Scientist: What is the target, and where does the nanobody sit?

Colleague: It is a GNAT family acetyltransferase. The site covers its N-terminal strand, two helices and adjoining loops. All structures and binding effects here come from computation, not measurement.

Scientist: The target sequence is MDISIFDIRDQDDVIALWRDCGLLTDKNDPYDDIRRKINHSPDLFFIGRRNGKIIATLMAGYEGRRGWINLLGVAPSAQKSGYGREIMHYAEKELAERGCIKINLQIRHTNKQAINFYQSLGYEEDLVLSMGKRL

The starting nanobody, numbered sequentially rather than by an antibody scheme, is EVQLLESGGGLVQPGGSLRLSCAASGRSFSSYYMAWFRQAPGKERELVSEIAPNGNTNYADSVKGRFTISRDNSKNTLYLQMNSLKPEDTAVYYCNALLLEKRTVSDYWGQGTLVTVSS

Predicted structure:
Amino acid sequence: MDISIFDIRDQDDVIALWRDCGLLTDKNDPYDDIRRKINHSPDLFFIGRRNGKIIATLMAGYEGRRGWINLLGVAPSAQKSGYGREIMHYAEKELAERGCIKINLQIRHTNKQAINFYQSLGYEEDLVLSMGKRL
Amino acid sequence: EVQLLESGGGLVQPGGSLRLSCAASGRSFSSYYMAWFRQAPGKERELVSEIAPNGNTNYADSVKGRFTISRDNSKNTLYLQMNSLKPEDTAVYYCNALLLEKRTVSDYWGQGTLVTVSS
Repeated sequence: MDISIFDIRDQDDVIALWRDCGLLTDKNDPYDDIRRKINHSPDLFFIGRRNGKIIATLMAGYEGRRGWINLLGVAPSAQKSGYGREIMHYAEKELAERGCIKINLQIRHTNKQAINFYQSLGYEEDLVLSMGKRL
Repeated sequence: EVQLLESGGGLVQPGGSLRLSCAASGRSFSSYYMAWFRQAPGKERELVSEIAPNGNTNYADSVKGRFTISRDNSKNTLYLQMNSLKPEDTAVYYCNALLLEKRTVSDYWGQGTLVTVSS
């Protein structure tokens, strides 16, 4: 799998992949999410390609204390090939090189498939409440 | 280029044990993320266990405490010790190697070895 940083010319294909993965919600505009990411830490927005096609995305973050994983998507046609594991290990290496020592992510409690996936990569539940507020 | 060859599969009774081996050819074995995957008939391929270059290991929840992954860098060999085997462990087991490079993740797969757990 070839890894590159997101380029604006990829936008429509990336949003289509997110739609196919069920990652889009009514509460977030994916075009705005991309615009904000490009303006903050674009070097942590990873695109995985095979044979010139976008098959995986990962939006990583590092706020100086914790790494974050958002919008991990693998094209449904490319699932079962371990591409999620591949792009996760790539992002973990990139975050570690920046001095990150712990990575956080959020999973809906009903998403057993995602929970099992991250646990197989050594992620564990932090026994805390996760809280959010829209600004 | 890396070539991977699994061995050690077979038929075993429930509660039994097997040890899988994966012989790797090529350079820099110690730099690879090594893993075992399995695929049961009609199911998706799933990660069973992995071992990182730094020696850290991870396990799927369904095998934790029963399976042990290990590697011998001097022999370029990956192992999976499988204890307390259950019928649901029946699958083709695949050796996998990942090499993380700048802008590329290269993956290599063996052809698989069949494990059957049946009374």

What does p.Tyr33Ser/p.Asn58Ile do to this nanobody?

Colleague: It is predicted to destabilize the complex greatly, so the start remains the incumbent, our best design so far. There, binder Tyr33 rests against target His89, while binder Asn58 hydrogen-bonds to the backbone of target Leu121. Serine lacks the ring and isoleucine the amide. Either loss could matter, but the variant cannot be placed reliably.

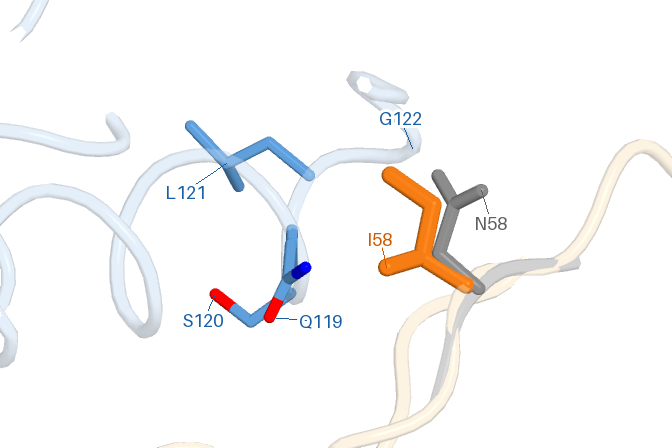
Binder p.Asn58Ile is overlaid on the earlier pose near target Leu121 and Gly122, with the old side chain gray, the new orange and target residues blue. Only one of the repeated predictions is pictured each time, with dashes for its possible hydrogen bonds; some don't hold up in repeat predictions, and the text doesn't count them.

Scientist: What about p.Asn58Val/p.Arg103His/p.Asp107Ser?

Colleague: Predicted affinity rises, making this the incumbent. Binder Val58 loses the hydrogen bond but still touches target Leu121 and Gly122, and His103 in CDR3 keeps the backbone pairing with target Ile3. Binder Asp107 lies close to target Glu86, whereas Ser107 only grazes it. Relieving that repulsion between acids plausibly helps, though this round does not isolate it.

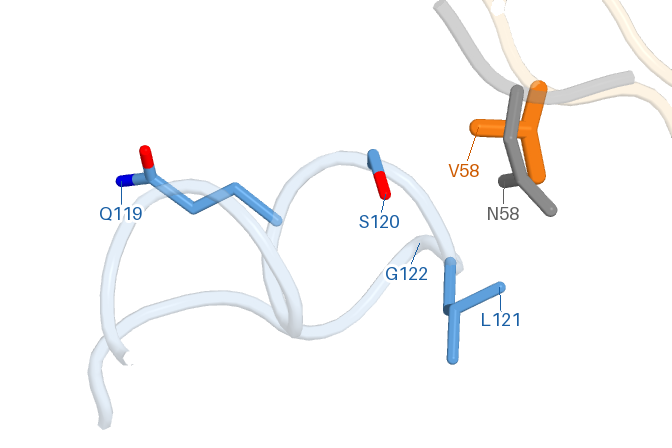
Binder p.Asn58Val is shown beside target Leu121 and Gly122.

Scientist: How does p.Tyr33Lys/p.Lys102Gln/p.Thr104Tyr fare?

Colleague: It scores far below the incumbent and is dropped. Beforehand, binder Tyr33 contacts target His89, the backbone of binder Lys102 bonds to target Tyr90, and binder Thr104 brushes the target's N-terminal strand. Afterwards, no dependable arrangement emerges. Losing the ring or crowding the strand might be responsible.

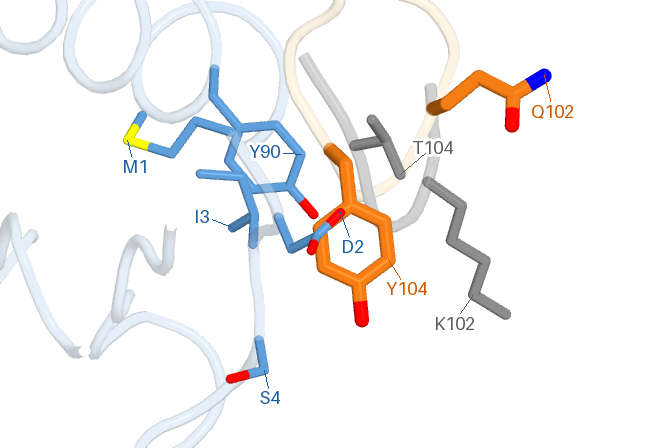
Binder p.Lys102Gln/p.Thr104Tyr is overlaid on the earlier pose near target Met1 to Ser4 and Tyr90.

Scientist: And p.Ser28Gly/p.Val58Asn?

Colleague: This pair is predicted to strengthen binding, and both substitutions carry forward. Binder Asn58 regains its hydrogen bond to the target Leu121 backbone, while binder position 28 has no lasting contact either way. The amide is the likelier contributor, although glycine could affect CDR1's shape. That suggests the earlier gain comes despite Val58.

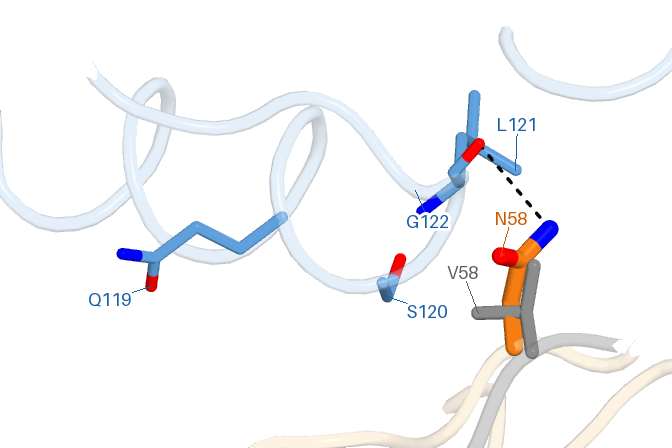
Binder p.Val58Asn appears alongside target Gln119 to Gly122.

Scientist: What follows from p.Tyr59Phe/p.Asn96Tyr?

Colleague: Predicted affinity falls, so the incumbent stays. Binder Asn96 hydrogen-bonds to target Arg85, whereas Tyr96 merely leans on it. Binder Phe59 loses tyrosine's faint contact with target Gln119 and Ser120, and binder Asn58 switches its bond from the backbone of target Leu121 to that of Ser120. A bulky ring may be a poor exchange for a compact polar partner to arginine.

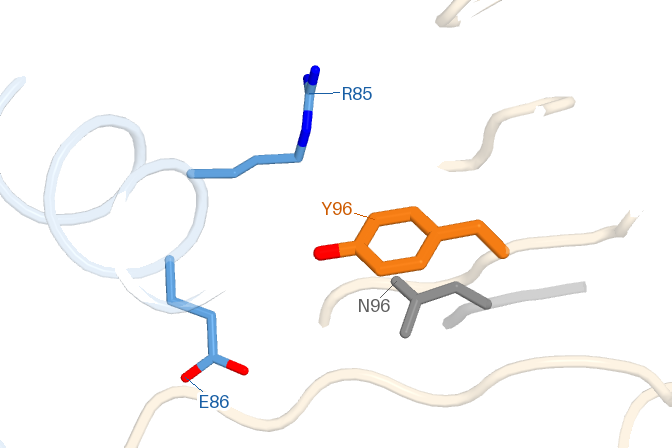
Binder p.Asn96Tyr is shown with target Arg85 and Glu86.

Scientist: What does p.Glu101Arg/p.His103Tyr do?

Colleague: Predicted affinity is essentially unchanged, and neither substitution is kept. Binder position 101 only skims target Tyr90 with either charge. Binder Tyr103 keeps the pairing with target Ile3 and gains a backbone hydrogen bond to Tyr90, but binder Lys102 loses its own, so these changes may cancel.

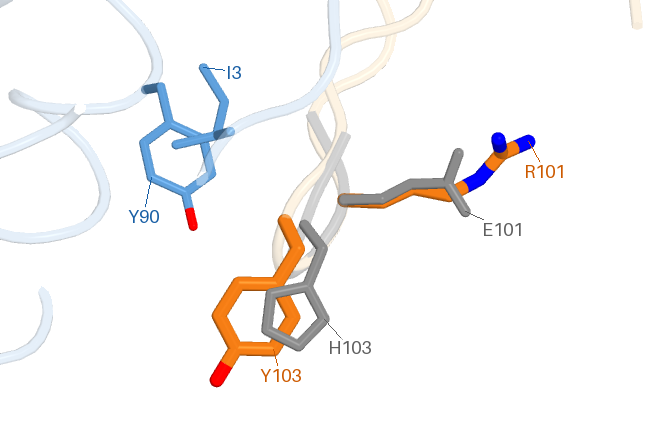
Binder p.Glu101Arg/p.His103Tyr is drawn with target Ile3 and Tyr90.

Scientist: And p.Ser107Tyr alone?

Colleague: It is predicted to bind far worse and is discarded. Binder Ser107 scarcely reaches target Glu86, and with tyrosine the nanobody has no convincing placement. This substitution alone accounts for the drop, perhaps because the ring lacks room.

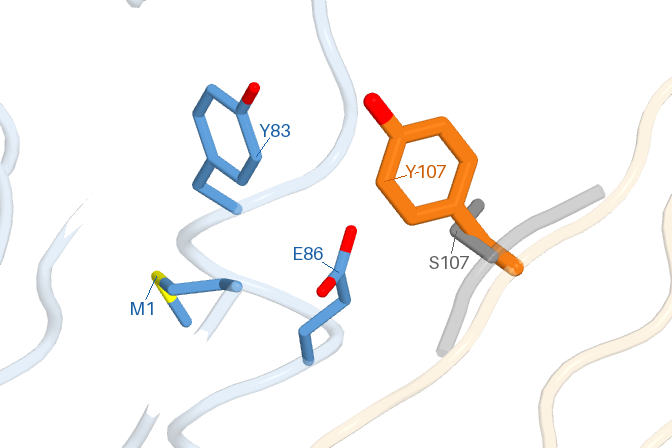
Binder p.Ser107Tyr appears with target Met1, Tyr83 and Glu86.

Scientist: How about p.Tyr33Asp/p.Ala35Leu/p.Asn58Thr?

Colleague: Predicted affinity falls sharply, leaving the incumbent in place. The binder gives up the ring against target His89 and the amide reaching target Leu121, and enlarges Ala35, which just brushes target Arg85. Without a trustworthy structure, lost contacts and crowding remain equally possible explanations.

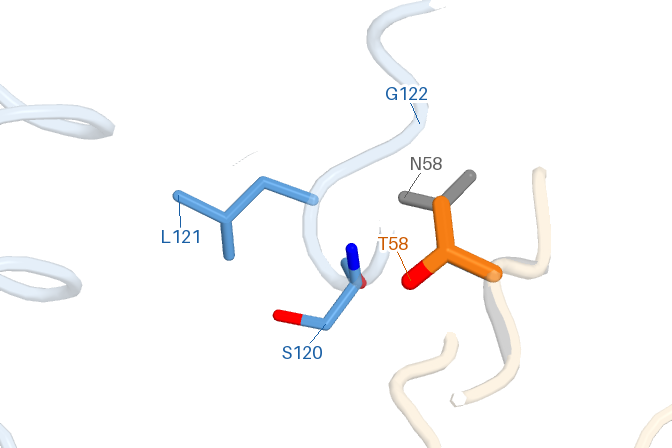
Binder p.Asn58Thr is superimposed on the earlier pose beside target Ser120 to Gly122.

Scientist: What happens with p.Glu101Phe/p.His103Asp?

Colleague: It scores below the incumbent and is set aside. Binder Phe101 still only grazes target Tyr90, and binder Asp103 retains the backbone bond to target Ile3. The contacts do not explain the decline.

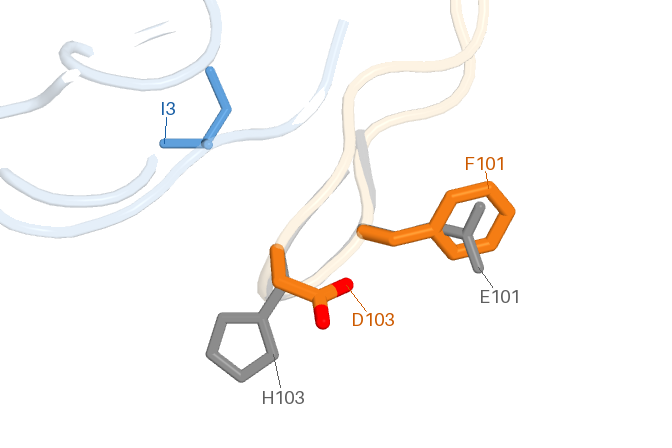
Binder p.Glu101Phe/p.His103Asp is shown near target Ile3.

Scientist: And p.Leu100Phe/p.Thr104Leu?

Colleague: This round is predicted to weaken binding, so the incumbent holds. Binder Phe100 adds target Tyr90 to leucine's contacts with target His89 and Lys93. Binder Leu104 presses on target Asp2, which threonine hardly touches. Covering an acid with hydrocarbon may be costly, or the larger ring may fit awkwardly.

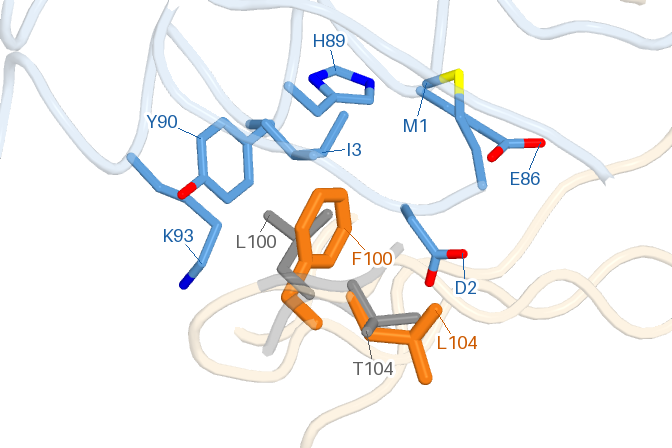
Binder p.Leu100Phe/p.Thr104Leu is drawn with target Asp2, His89, Tyr90 and Lys93.

Scientist: Where does p.Glu50Ala/p.Ser107Asp land?

Colleague: It scores far below the incumbent, which stays. Binder Glu50 forms a salt bridge with target Arg85 and a hydrogen bond to target His89. Alanine can make neither, and the variant's position becomes uncertain. Binder Asp107 may renew the repulsion with target Glu86, but the starting design accommodates it, so losing Glu50 is the stronger suspect.

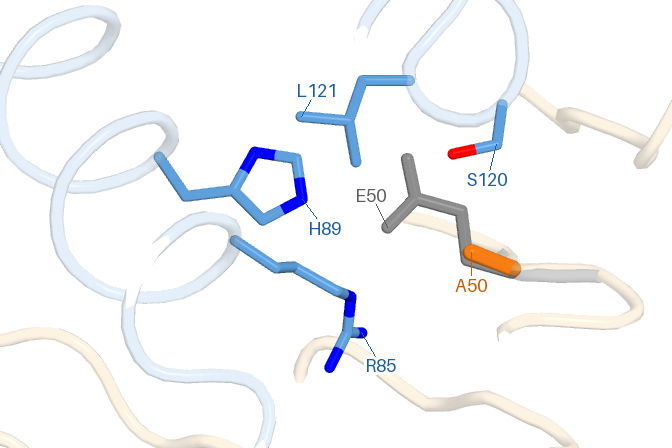
Binder p.Glu50Ala is overlaid on the earlier pose near target Arg85 and His89.

Scientist: What of p.Gly28Thr/p.Glu101Thr/p.His103Arg?

Colleague: It is predicted to bind worse and is not retained. Binder position 28 still lacks a stable contact, 101 still skims target Tyr90, and 103 still pairs with target Ile3. These contacts offer no clear cause.

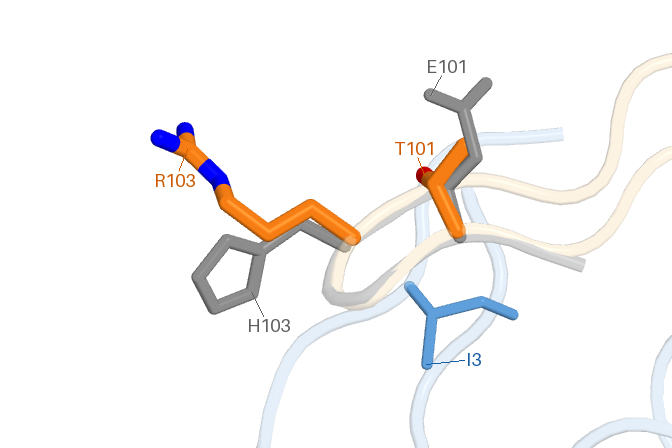
Binder p.Glu101Thr/p.His103Arg appears beside target Ile3.

Scientist: How does p.Tyr33Gln/p.Glu101Ile/p.Val105Ile compare?

Colleague: Predicted affinity falls steeply, and the incumbent remains. Binder Gln33 still meets target His89, but binder Ile101 loses the faint touch on target Tyr90. Binder Ile105 keeps its backbone bond to target Met1, while trading contact with Tyr90 for packing against Met1. Elsewhere, binder Asn58 stops nestling against target Leu121 and Gly122, and binder Leu100 shifts from His89 to Tyr90. The substitutions may together disturb how the nanobody sits, despite a new hydrogen bond from binder His103 to Tyr90.

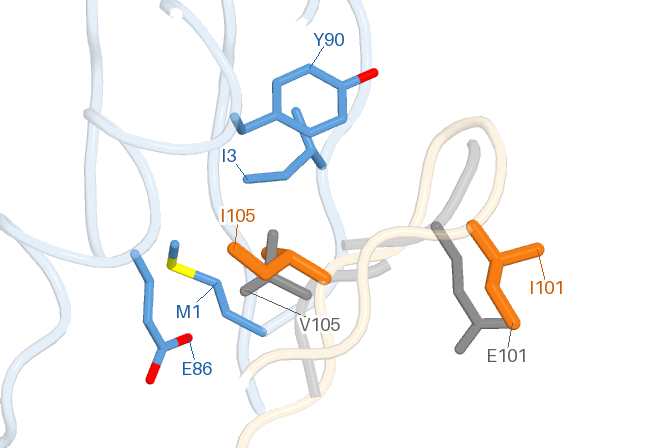
Binder p.Glu101Ile/p.Val105Ile is shown with target Met1, Ile3, Glu86 and Tyr90.

Scientist: And p.Glu50Asp/p.Asn96Ser/p.Ser107Leu?

Colleague: The combination is predicted to destabilize the complex severely and is dropped. Binder Glu50 and Asn96, both polar partners of target Arg85, become shorter, while binder position 107 grows beside target Glu86. Lost reach or crowding could explain it, but there is no reliable structure to distinguish them.

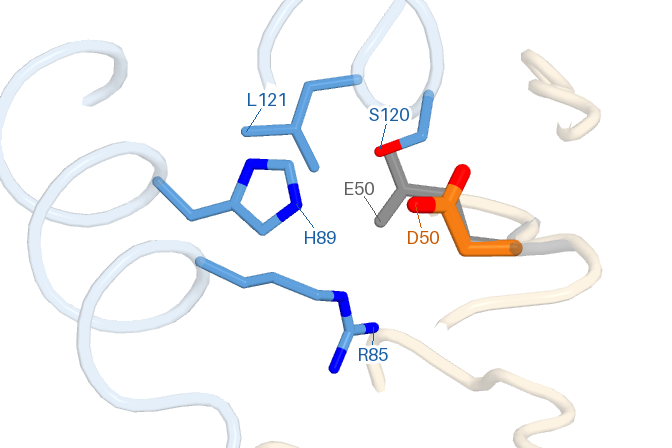
Binder p.Glu50Asp is superimposed on the earlier pose by target Arg85 and His89.

Scientist: What does p.Ala52Leu do?

Colleague: It is predicted to stabilize the complex and becomes the incumbent. Binder Ala52 makes no persistent contact, whereas leucine just reaches target His89. Binder Leu98 also gains contact with target Arg85, and binder Val105 loses contact with target Ile3. The Leu98 contact appears in several losing variants too, so extra nonpolar cover near His89 is a more plausible reason, though the touch is light.

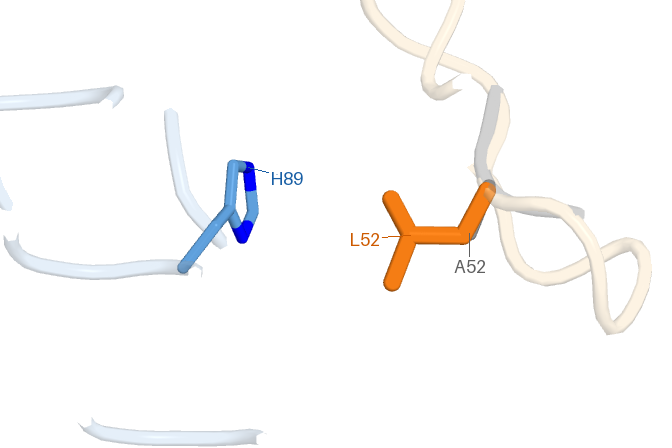
Binder p.Ala52Leu is drawn beside target His89.

Scientist: Which design comes out best overall?

Colleague: The one carrying p.Ser28Gly/p.Ala52Leu/p.Arg103His/p.Asp107Ser. It is predicted to bind far better than the start, with a confidently modelled interface.

Its sequence is EVQLLESGGGLVQPGGSLRLSCAASGRGFSSYYMAWFRQAPGKERELVSEILPNGNTNYADSVKGRFTISRDNSKNTLYLQMNSLKPEDTAVYYCNALLLEKHTVSSYWGQGTLVTVSS

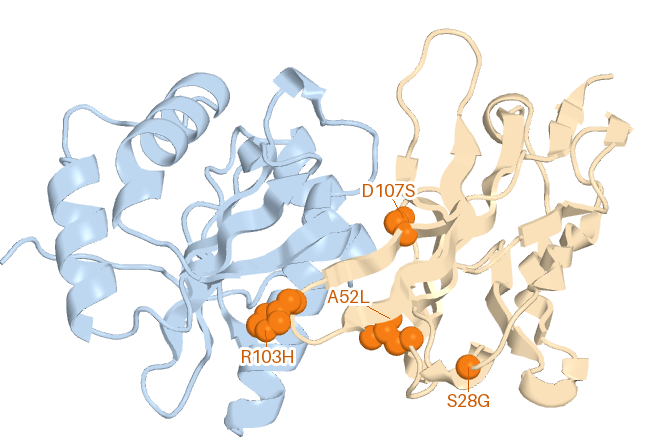
The whole final complex shows the target in pale blue and the binder in pale orange, with side chains that differ from the start as orange spheres.

Scientist: So what does this target want from a binder?

Colleague: The predictions favor polar partners for target Arg85, namely a long acid at binder 50 and a compact amide at 96, surrounded by the binder's hydrophobic Phe37, Leu47 and Leu98. Around target His89 they favor binder Tyr33, Leu100 and Leu52. Binder Asn58 supplies an amide for the target Leu121 backbone, and binder Glu44 an acid for target Lys80. In CDR3, the backbones of His103 and Val105 pair with target Ile3 and Met1, while that of Lys102 bonds to target Tyr90.

They also favor a small, neutral residue at binder 107, avoiding tyrosine and probably an acid beside target Glu86. Designs that replace binder Tyr33, shorten Glu50, or enlarge Asn96, Leu100 or Val105 are all predicted to bind worse, but those substitutions come bundled with others. Only the benefit of Leu52 and the cost of Tyr107 rest on single substitutions.